Engineer: A binder for this site on a GFA family protein from Pseudomonadota faces a mixed surface, where covering oily side chains also means taking water away from charged and polar neighbours.

The target sequence is: MPNENGGSGGCLCGGVHYRVDGRLADVGACHCGQCRKTTGHYFAATSCDRSALTFEADETLAWYQSSAGARRGFCSRCGASLFWERNDSGKIDILAGTLDQPTGLKMTNHIYVDDKGDYYDITDGLPQYGQYR

The starting minibinder, 73 residues long, is: QSAQQEAMQQVIRDIERLLENPDDFDEREYYRLMRELEELADDLEDFAFDHFLQHFEQESERFLREFRRRRRQ

Here is the predicted structure of the unmutated complex.
């Protein structure tokens, strides 16, 4: 269920702290190889309009262009994975674990489960897609 | 499915058709279709499609690099 009011969050060390003033989408989970390597597990993220996201601290925010068309934001000091953004889309994904609780969000589906790590099962009953639905 | 989702699926199929016919590959149409797909994705709040699009673009570009390399030989 989307969160119409937004929220705030950040990395572990405080070097990145953000606020969203607007709608946060339901959380989706991506199990692809890039998402595994960048988070150490799988990528669970909400999304919002990029214009709704502002930074209260961004001293340690760094970006890695993980493909020609997308970049990943992280804290260069503590290593927290924070964002995924398709180039020039006007939208941004925010890792749900970096939001301050309560988030008001729920996970709704899993994609790229064909590439899922082999050390766990998905048992939450949510839709699973091998790559995309 | 929404009309928007149907339009995206049709553009994906059209791109795939171009990639399946390398001897008749129309590079201008390919980039026009890819731009159209990106514009359709910009209008959606769909986490799943944004991640799919990134993978689709990567795989398509890999195919084109290999096709161009073979044509030089």
């Amino acid at each position: 269920m989307p969160n119409e009011n937004g929220g705030s969050g950040g990395c572990l060390c405080g070097g990145v702290h953000y606020r969203v003033d607007g709608r946060l989408a339901d959380v989706g989970a991506c199990h692809c190889g890039q998402c595994r390597k960048t988070t150490g597990h799988y990528f669970a993220a909400t999304s919002c309009d990029r214009s709704a996201l502002t930074f209260e601290a961004d001293e340690t925010l760094a970006w890695y262009q993980s493909s020609a068309g997308a970049r990943r934001g992280f804290c260069s000091r503590c290593g927290a994975s924070l964002f995924w953004e398709r180039n020039d889309s006007g939208k941004i994904d925010i890792l749900a674990g970096t939001l301050d609780q309560p988030t008001g969000l729920k996970m709704t589906n899993h994609i790229y489960v064909d590439d899922k790590g082999d050390y766990y099962d998905i048992t939450d009953g949510l839709p699973q897609y091998g790559q995309y639905r | 499915q929404s009309a928007q989702q149907e339009a995206m699926q049709q553009v994906i199929r059209d791109i795939e058709r171009l990639l399946e016919n390398p001897d008749d590959f129309d590079e201008r149409e390919y980039y026009r279709l890819m731009r159209e797909l990106e514009e359709l994705a910009d209008d959606l709040e769909d986490f799943a499609f944004d991640h799919f699009l990134q993978h689709f673009e990567q795989e398509s570009e890999r195919f084109l690099r290999e096709f161009r390399r073979r044509r030089r030989q």

What do we know about the pair?

Analyst: Every structure and outcome here is computed, with no affinity measurement behind it. The starting binder has no reliable placement on the target.

Engineer: What happens with E45G, in a binder loop?

Analyst: Without a starting pose, Glu45 has no contacts to describe. Predicted affinity is far higher, and this design becomes the parent, the one we build on and compare against. Gly45 only grazes target Lys91, so the gain may come from a more flexible loop or from removing an awkwardly placed carboxylate.

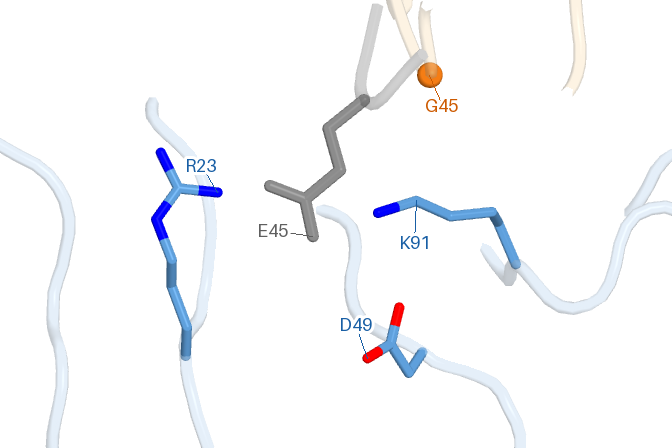
E45G near target Arg23, Asp49 and Lys91, with the old side chain gray, the new one orange and target residues blue. These views use one predicted model apiece and draw its polar contacts as dashes; the text goes by what most predictions agree on, which may be fewer bonds.

Engineer: What about H51V+Q58T, both in helix 3?

Analyst: His51 rests against target Phe43, Trp84 and Ile111 and hydrogen-bonds to Asp93. Binder Gln58 hydrogen-bonds to target Gln34 and lies against Ser67. Predicted binding is far weaker, with no dependable pose. The short, branched replacements probably cannot reach those partners, though their effects are not separable.

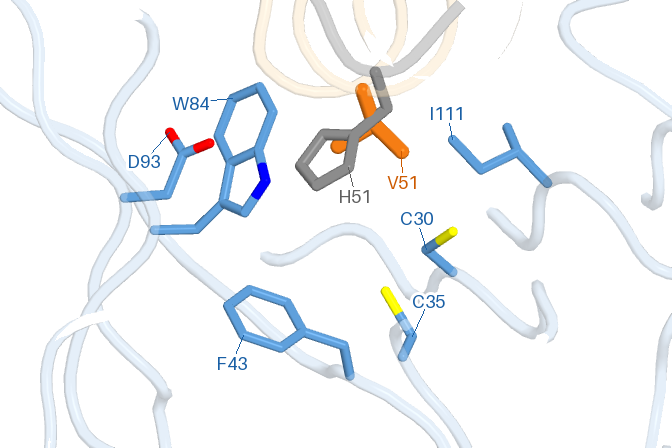
H51V among target Phe43, Trp84, Asp93 and Ile111.

Engineer: How does A41V+F52V fare?

Analyst: Ala41, in helix 2, brushes target Arg86, while Phe52, in helix 3, leans on target Tyr132. Predicted affinity falls sharply, and the placement becomes uncertain. Losing an aromatic contact could contribute, as could valine's modest tendency to form helices.

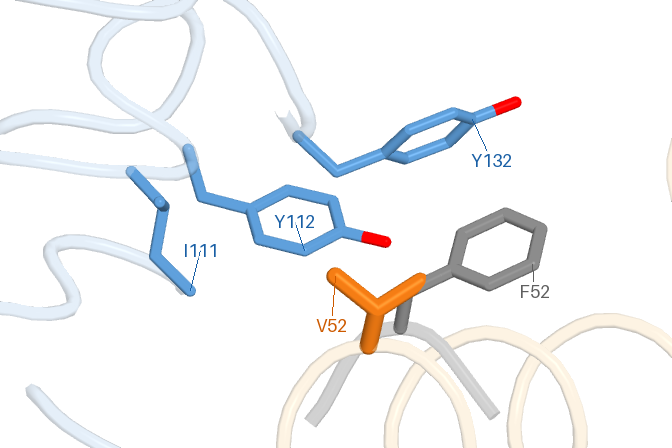
F52V beside target Ile111, Tyr112 and Tyr132.

Engineer: And F49V+Q58P?

Analyst: From helix 3, Phe49 also meets target Tyr132, and Gln58 engages target Gln34 and Ser67. The pair is predicted to be severely damaging, leaving no convincing pose. Valine offers less surface than a ring, and proline may distort the helix besides removing the amide.

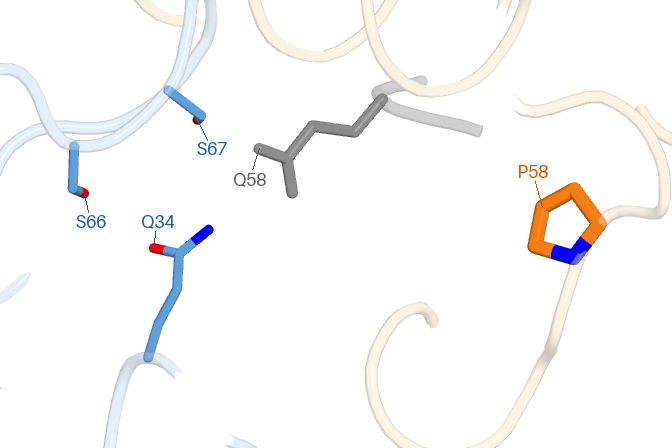
Q58P laid onto the parent's pose, near target Gln34, Ser66 and Ser67.

Engineer: What does Q9D+Y31R+D42N do?

Analyst: Gln9, in helix 1, skims target Tyr132. In helix 2, Tyr31 has no lasting contact, while Asp42 forms a salt bridge with target Arg86 and touches Ser89. Predicted binding is stronger, so all three pass into the new parent. Asp9 gains a salt bridge with target Arg133, and binder Arg31 stays unengaged. Asn42 hydrogen-bonds to target Arg86 and still meets Ser89. The new charge pair is a plausible cause, but no replacement is isolated.

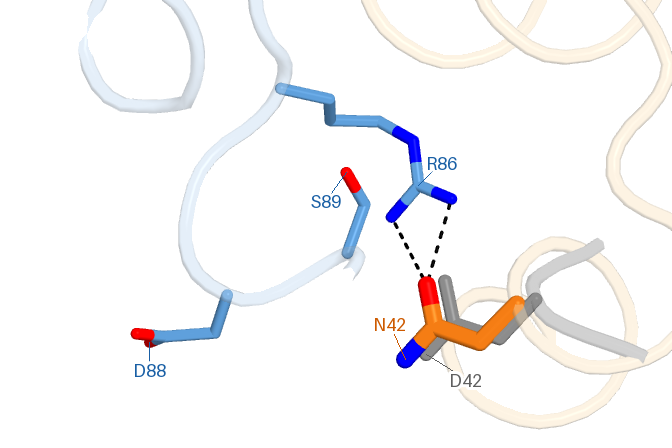
D42N beside target Arg86, Asp88 and Ser89.

Engineer: Suppose helix 3 takes F49W+E57L+Q58L.

Analyst: Phe49 sits against target Tyr132, Glu57 grazes target Gln58's neighbouring patch at Gly69, and Gln58 bonds to target Gln34.

Predicted affinity is much lower, and no clear placement emerges. The larger ring may fit poorly, and leucine cannot supply glutamine's hydrogen bond.

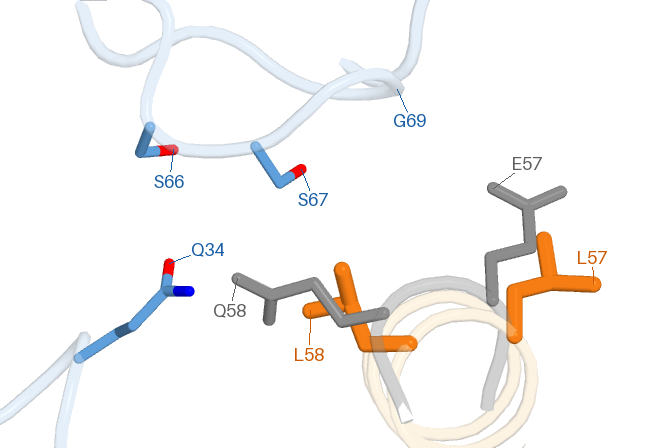
Q58L and E57L near target Gln34, Ser67 and Gly69.

Engineer: What comes of Q5Y+F47R?

Analyst: Gln5, in helix 1, lightly touches target Arg133. Phe47, in helix 3, nestles against target Gly28, Ala29, Cys30, Phe43, Asp93 and Ile111. Predicted affinity falls steeply. Tyr5 lies against target Arg133, while Arg47 meets target Ser47 and forms a salt bridge with Asp93, giving up the ring's other partners. Binder Asp50 gains packing against target Arg86, and binder Asn42 loses target Ser89. The charge pair probably cannot repay vacating a largely nonpolar patch, although Tyr5 may share the blame.

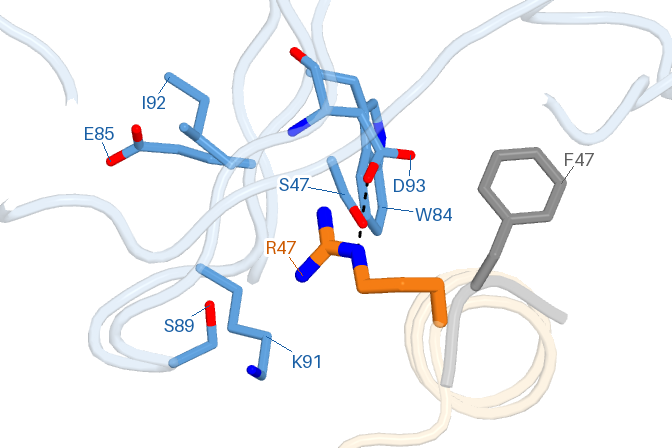
F47R among target Ser47, Trp84, Lys91 and Asp93.

Engineer: And Q58N alone?

Analyst: This shortens the side chain that reaches target Gln34 and Ser67 by one methylene. Predicted binding is weaker. Asn58 only brushes both residues, and the hydrogen bond disappears. Since the amide remains, reach appears to matter.

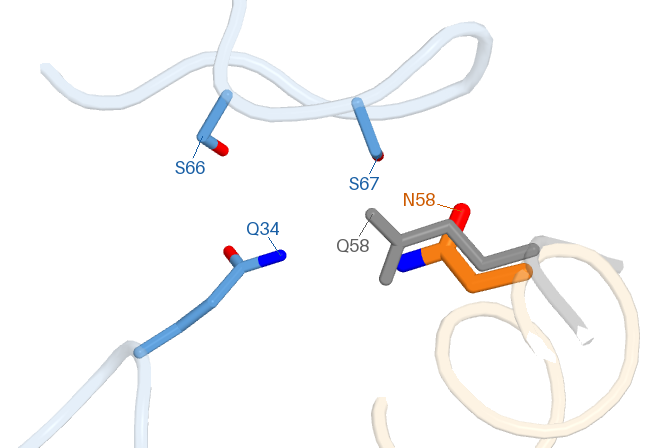
Q58N with target Gln34, Ser66 and Ser67.

Engineer: What about E38R, in helix 2?

Analyst: Glu38 makes glancing contact with target Arg86. Reversing its charge is predicted to be tolerated, with about no change, so the parent stays. Arg38 is equally peripheral, which may explain that. Binder Gln54 loses its hydrogen bond to target Trp84, and binder Gln58 its packing against target Ser67; the contacts do not explain why that costs so little.

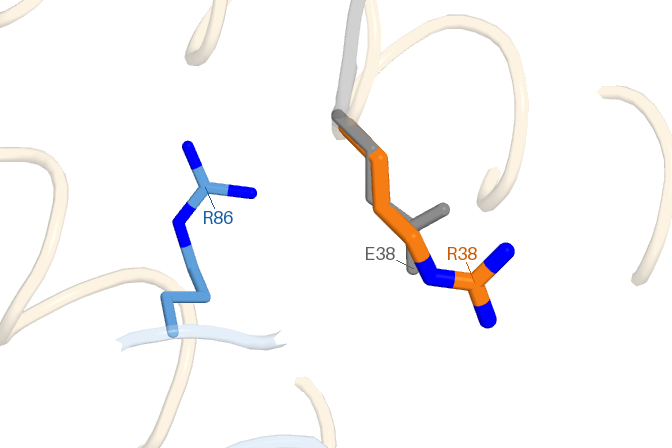
E38R next to target Arg86.

Engineer: How does Q5L compare?

Analyst: Gln5 has just its faint contact with target Arg133. Predicted affinity is lower. Leu5 makes no persistent contact, but so small a difference does not really account for the result.

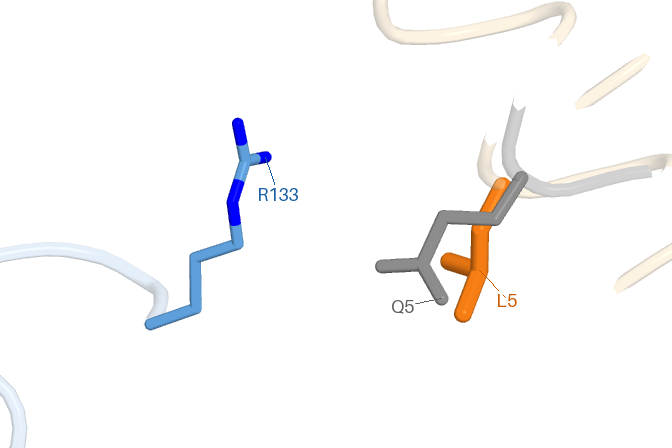
Q5L near target Arg133.

Engineer: What happens with A48H+D50R+F52L?

Analyst: All are in helix 3. Ala48 fits against target Ile111 and Tyr132, Asp50 touches target Trp84 and pairs with Arg86, and Phe52 meets target Tyr132. The combination is predicted to be highly damaging, with no trustworthy pose. Histidine may crowd a small space, arginine may repel target Arg86, and leucine gives up an aromatic ring.

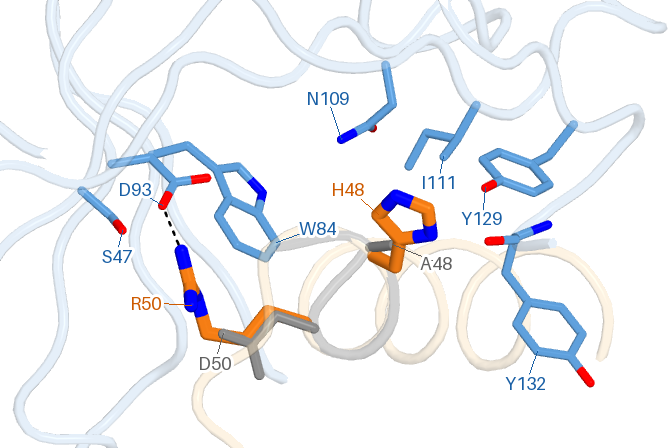
A48H and D50R among target Trp84, Asp93, Ile111 and Tyr132.

Engineer: And N42K+D50W+H51M?

Analyst: Asn42 and Asp50 both make polar contacts with target Arg86, while His51 combines packing with its bond to target Asp93. Predicted binding is much weaker, and the pose is unresolved. Positive charge near Arg86, tryptophan's bulk and the loss of histidine's polar ring are all possible causes.

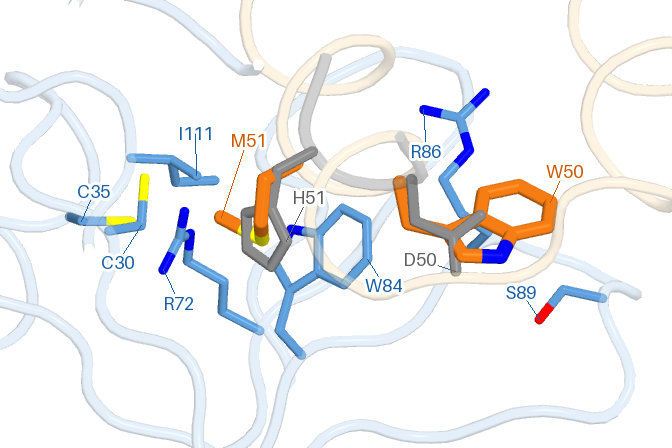
H51M and D50W among target Cys30, Trp84, Arg86 and Ile111.

Engineer: What does E38N+A41D+Q54L give?

Analyst: Glu38 and Ala41 both skim target Arg86. Gln54, in helix 3, lies against target Ser67, Ala70 and Trp84, hydrogen-bonding to the last. Predicted affinity falls a long way, with no settled placement. Leucine cannot make that bond, and the other replacements may loosen helix 2.

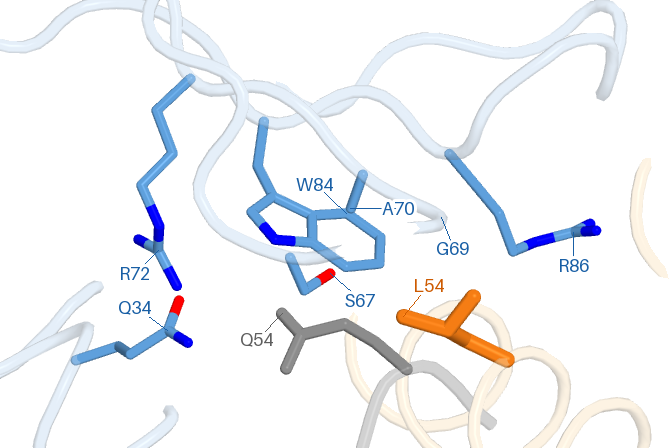
Q54L among target Ser67, Ala70, Trp84 and Arg86.

Engineer: What about A41F by itself?

Analyst: Ala41 has only that slight contact with target Arg86. Predicted affinity is far lower, and the binder has no reliable pose. A need for a small, helix-friendly residue would fit this and the valine and aspartate designs, although the contacts alone do not show it.

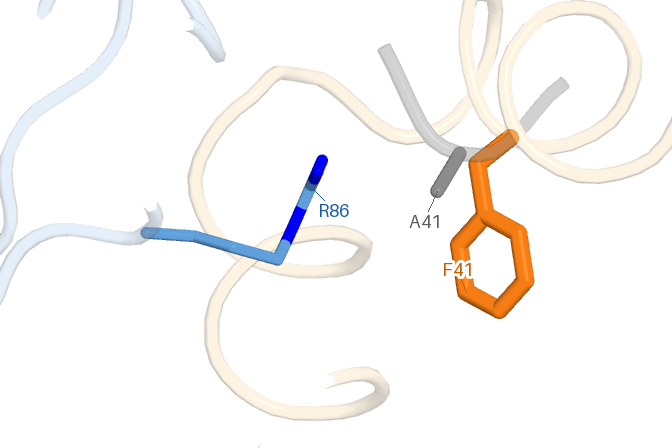
A41F laid onto the parent's pose, beside target Arg86.

Engineer: How does D50L+Q54D fare?

Analyst: Asp50 touches target Trp84 and forms a salt bridge with Arg86. Gln54 bonds to target Trp84 and meets Ser67 and Ala70. Predicted affinity rises, making this the parent. Leu50 lies against target Trp84, Arg86 and Lys91. Asp54 hydrogen-bonds to target Ser67, touches Trp84 and pairs with Arg86. Binder Glu38 and Glu57 also gain salt bridges to that arginine, while binder Asn42 loses its hydrogen bond to it. Together, the replacements seem to improve nonpolar coverage while relocating the negative charge.

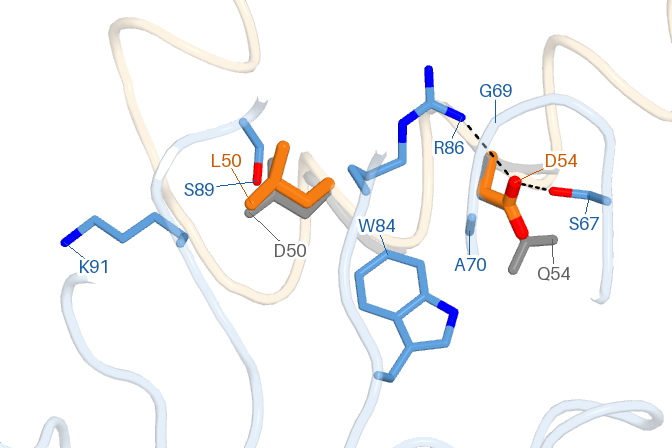
Q54D and D50L among target Ser67, Trp84, Arg86 and Lys91.

Engineer: And F47I+F52M+Q58L?

Analyst: Phe47 covers the patch around target Phe43, Phe52 meets target Tyr132, and Gln58 bonds to target Gln34. Predicted binding is far weaker. Ile47 touches only target Trp84 and Asp93. Met52 keeps target Tyr132, and Leu58 keeps target Ser67 but loses the hydrogen bond. Binder His51 loses target Ile111, while binder Asp9 gains a hydrogen bond to target Tyr132. The uncovered patch and missing Gln34 bond are the likeliest costs.

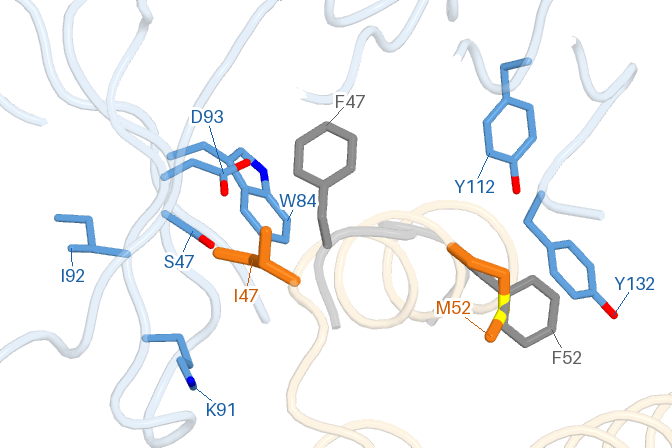
F47I and F52M with target Trp84, Asp93, Tyr112 and Tyr132.

Engineer: What comes of E16R+E20N+E38I?

Analyst: Glu16 and Glu20, in helix 1, have no sustained target contact, while Glu38 pairs with target Arg86. Predicted affinity is essentially unchanged, and the parent stays. Arg16 and Asn20 remain unengaged, and Ile38 merely grazes target Arg86. That salt bridge looks dispensable, perhaps because binder Asp54 and Glu57 serve the same arginine.

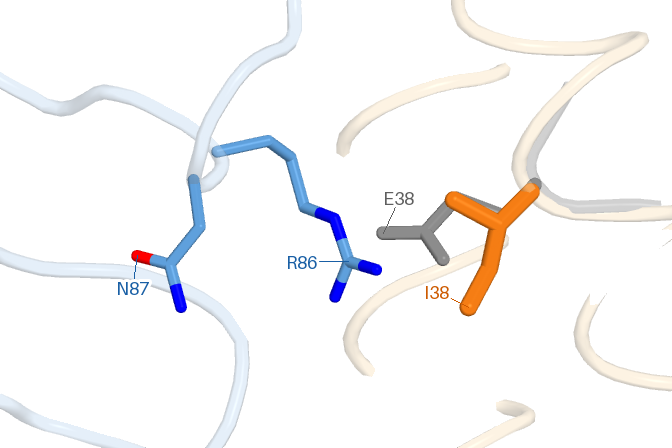
E38I near target Arg86 and Asn87.

Engineer: Which design is best overall?

Analyst: It carries Q9D+Y31R+D42N+E45G+D50L+Q54D, with far stronger predicted binding than the start and a confidently modelled interface.

Its sequence is: QSAQQEAMDQVIRDIERLLENPDDFDEREYRRLMRELEELANDLGDFAFLHFLDHFEQESERFLREFRRRRRQ

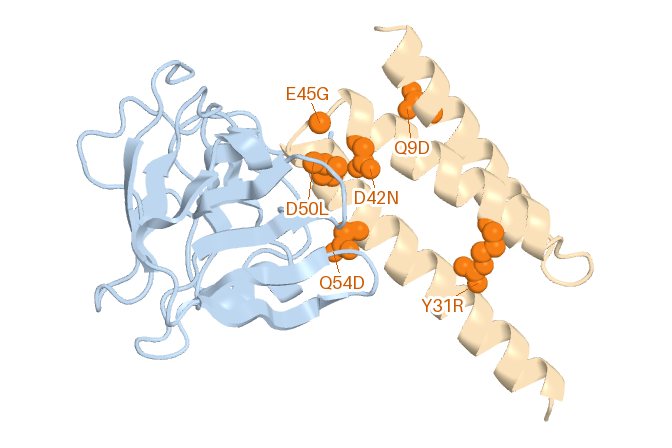
The whole final complex, with the target pale blue, the binder pale orange and side chains that differ from the start as orange spheres.

Engineer: So what does this target want from a binder?

Analyst: The predictions favor an interface carried by helix 3. Aromatic Phe47 covers the patch around target Phe43, and His51 packs nearby while bonding to target Asp93. Small Ala48 fits against target Ile111, the Phe49 and Phe52 rings meet target Tyr132, and Gln58 offers an amide long enough to reach target Gln34. Leu53 touches target Arg86, and His55 touches target Cys32 and Tyr112, though neither is varied.

Around target Trp84 and Arg86, they favor nonpolar Leu50 together with acidic Asp54, supported by binder Glu57. Beyond helix 3, they favor the binder's Gly45, Ala41 and Gln5, and possibly Asp9 opposite target Arg133. Binder positions 16, 20 and 38 appear permissive.

They argue against bulk at binder position 41, a shorter or nonpolar side chain at 58, and losing the rings at 47 and 51. The evidence is most direct at 5, 41, 45 and 58, where single replacements change predicted affinity; the other preferences rest on combined replacements and modelled contacts.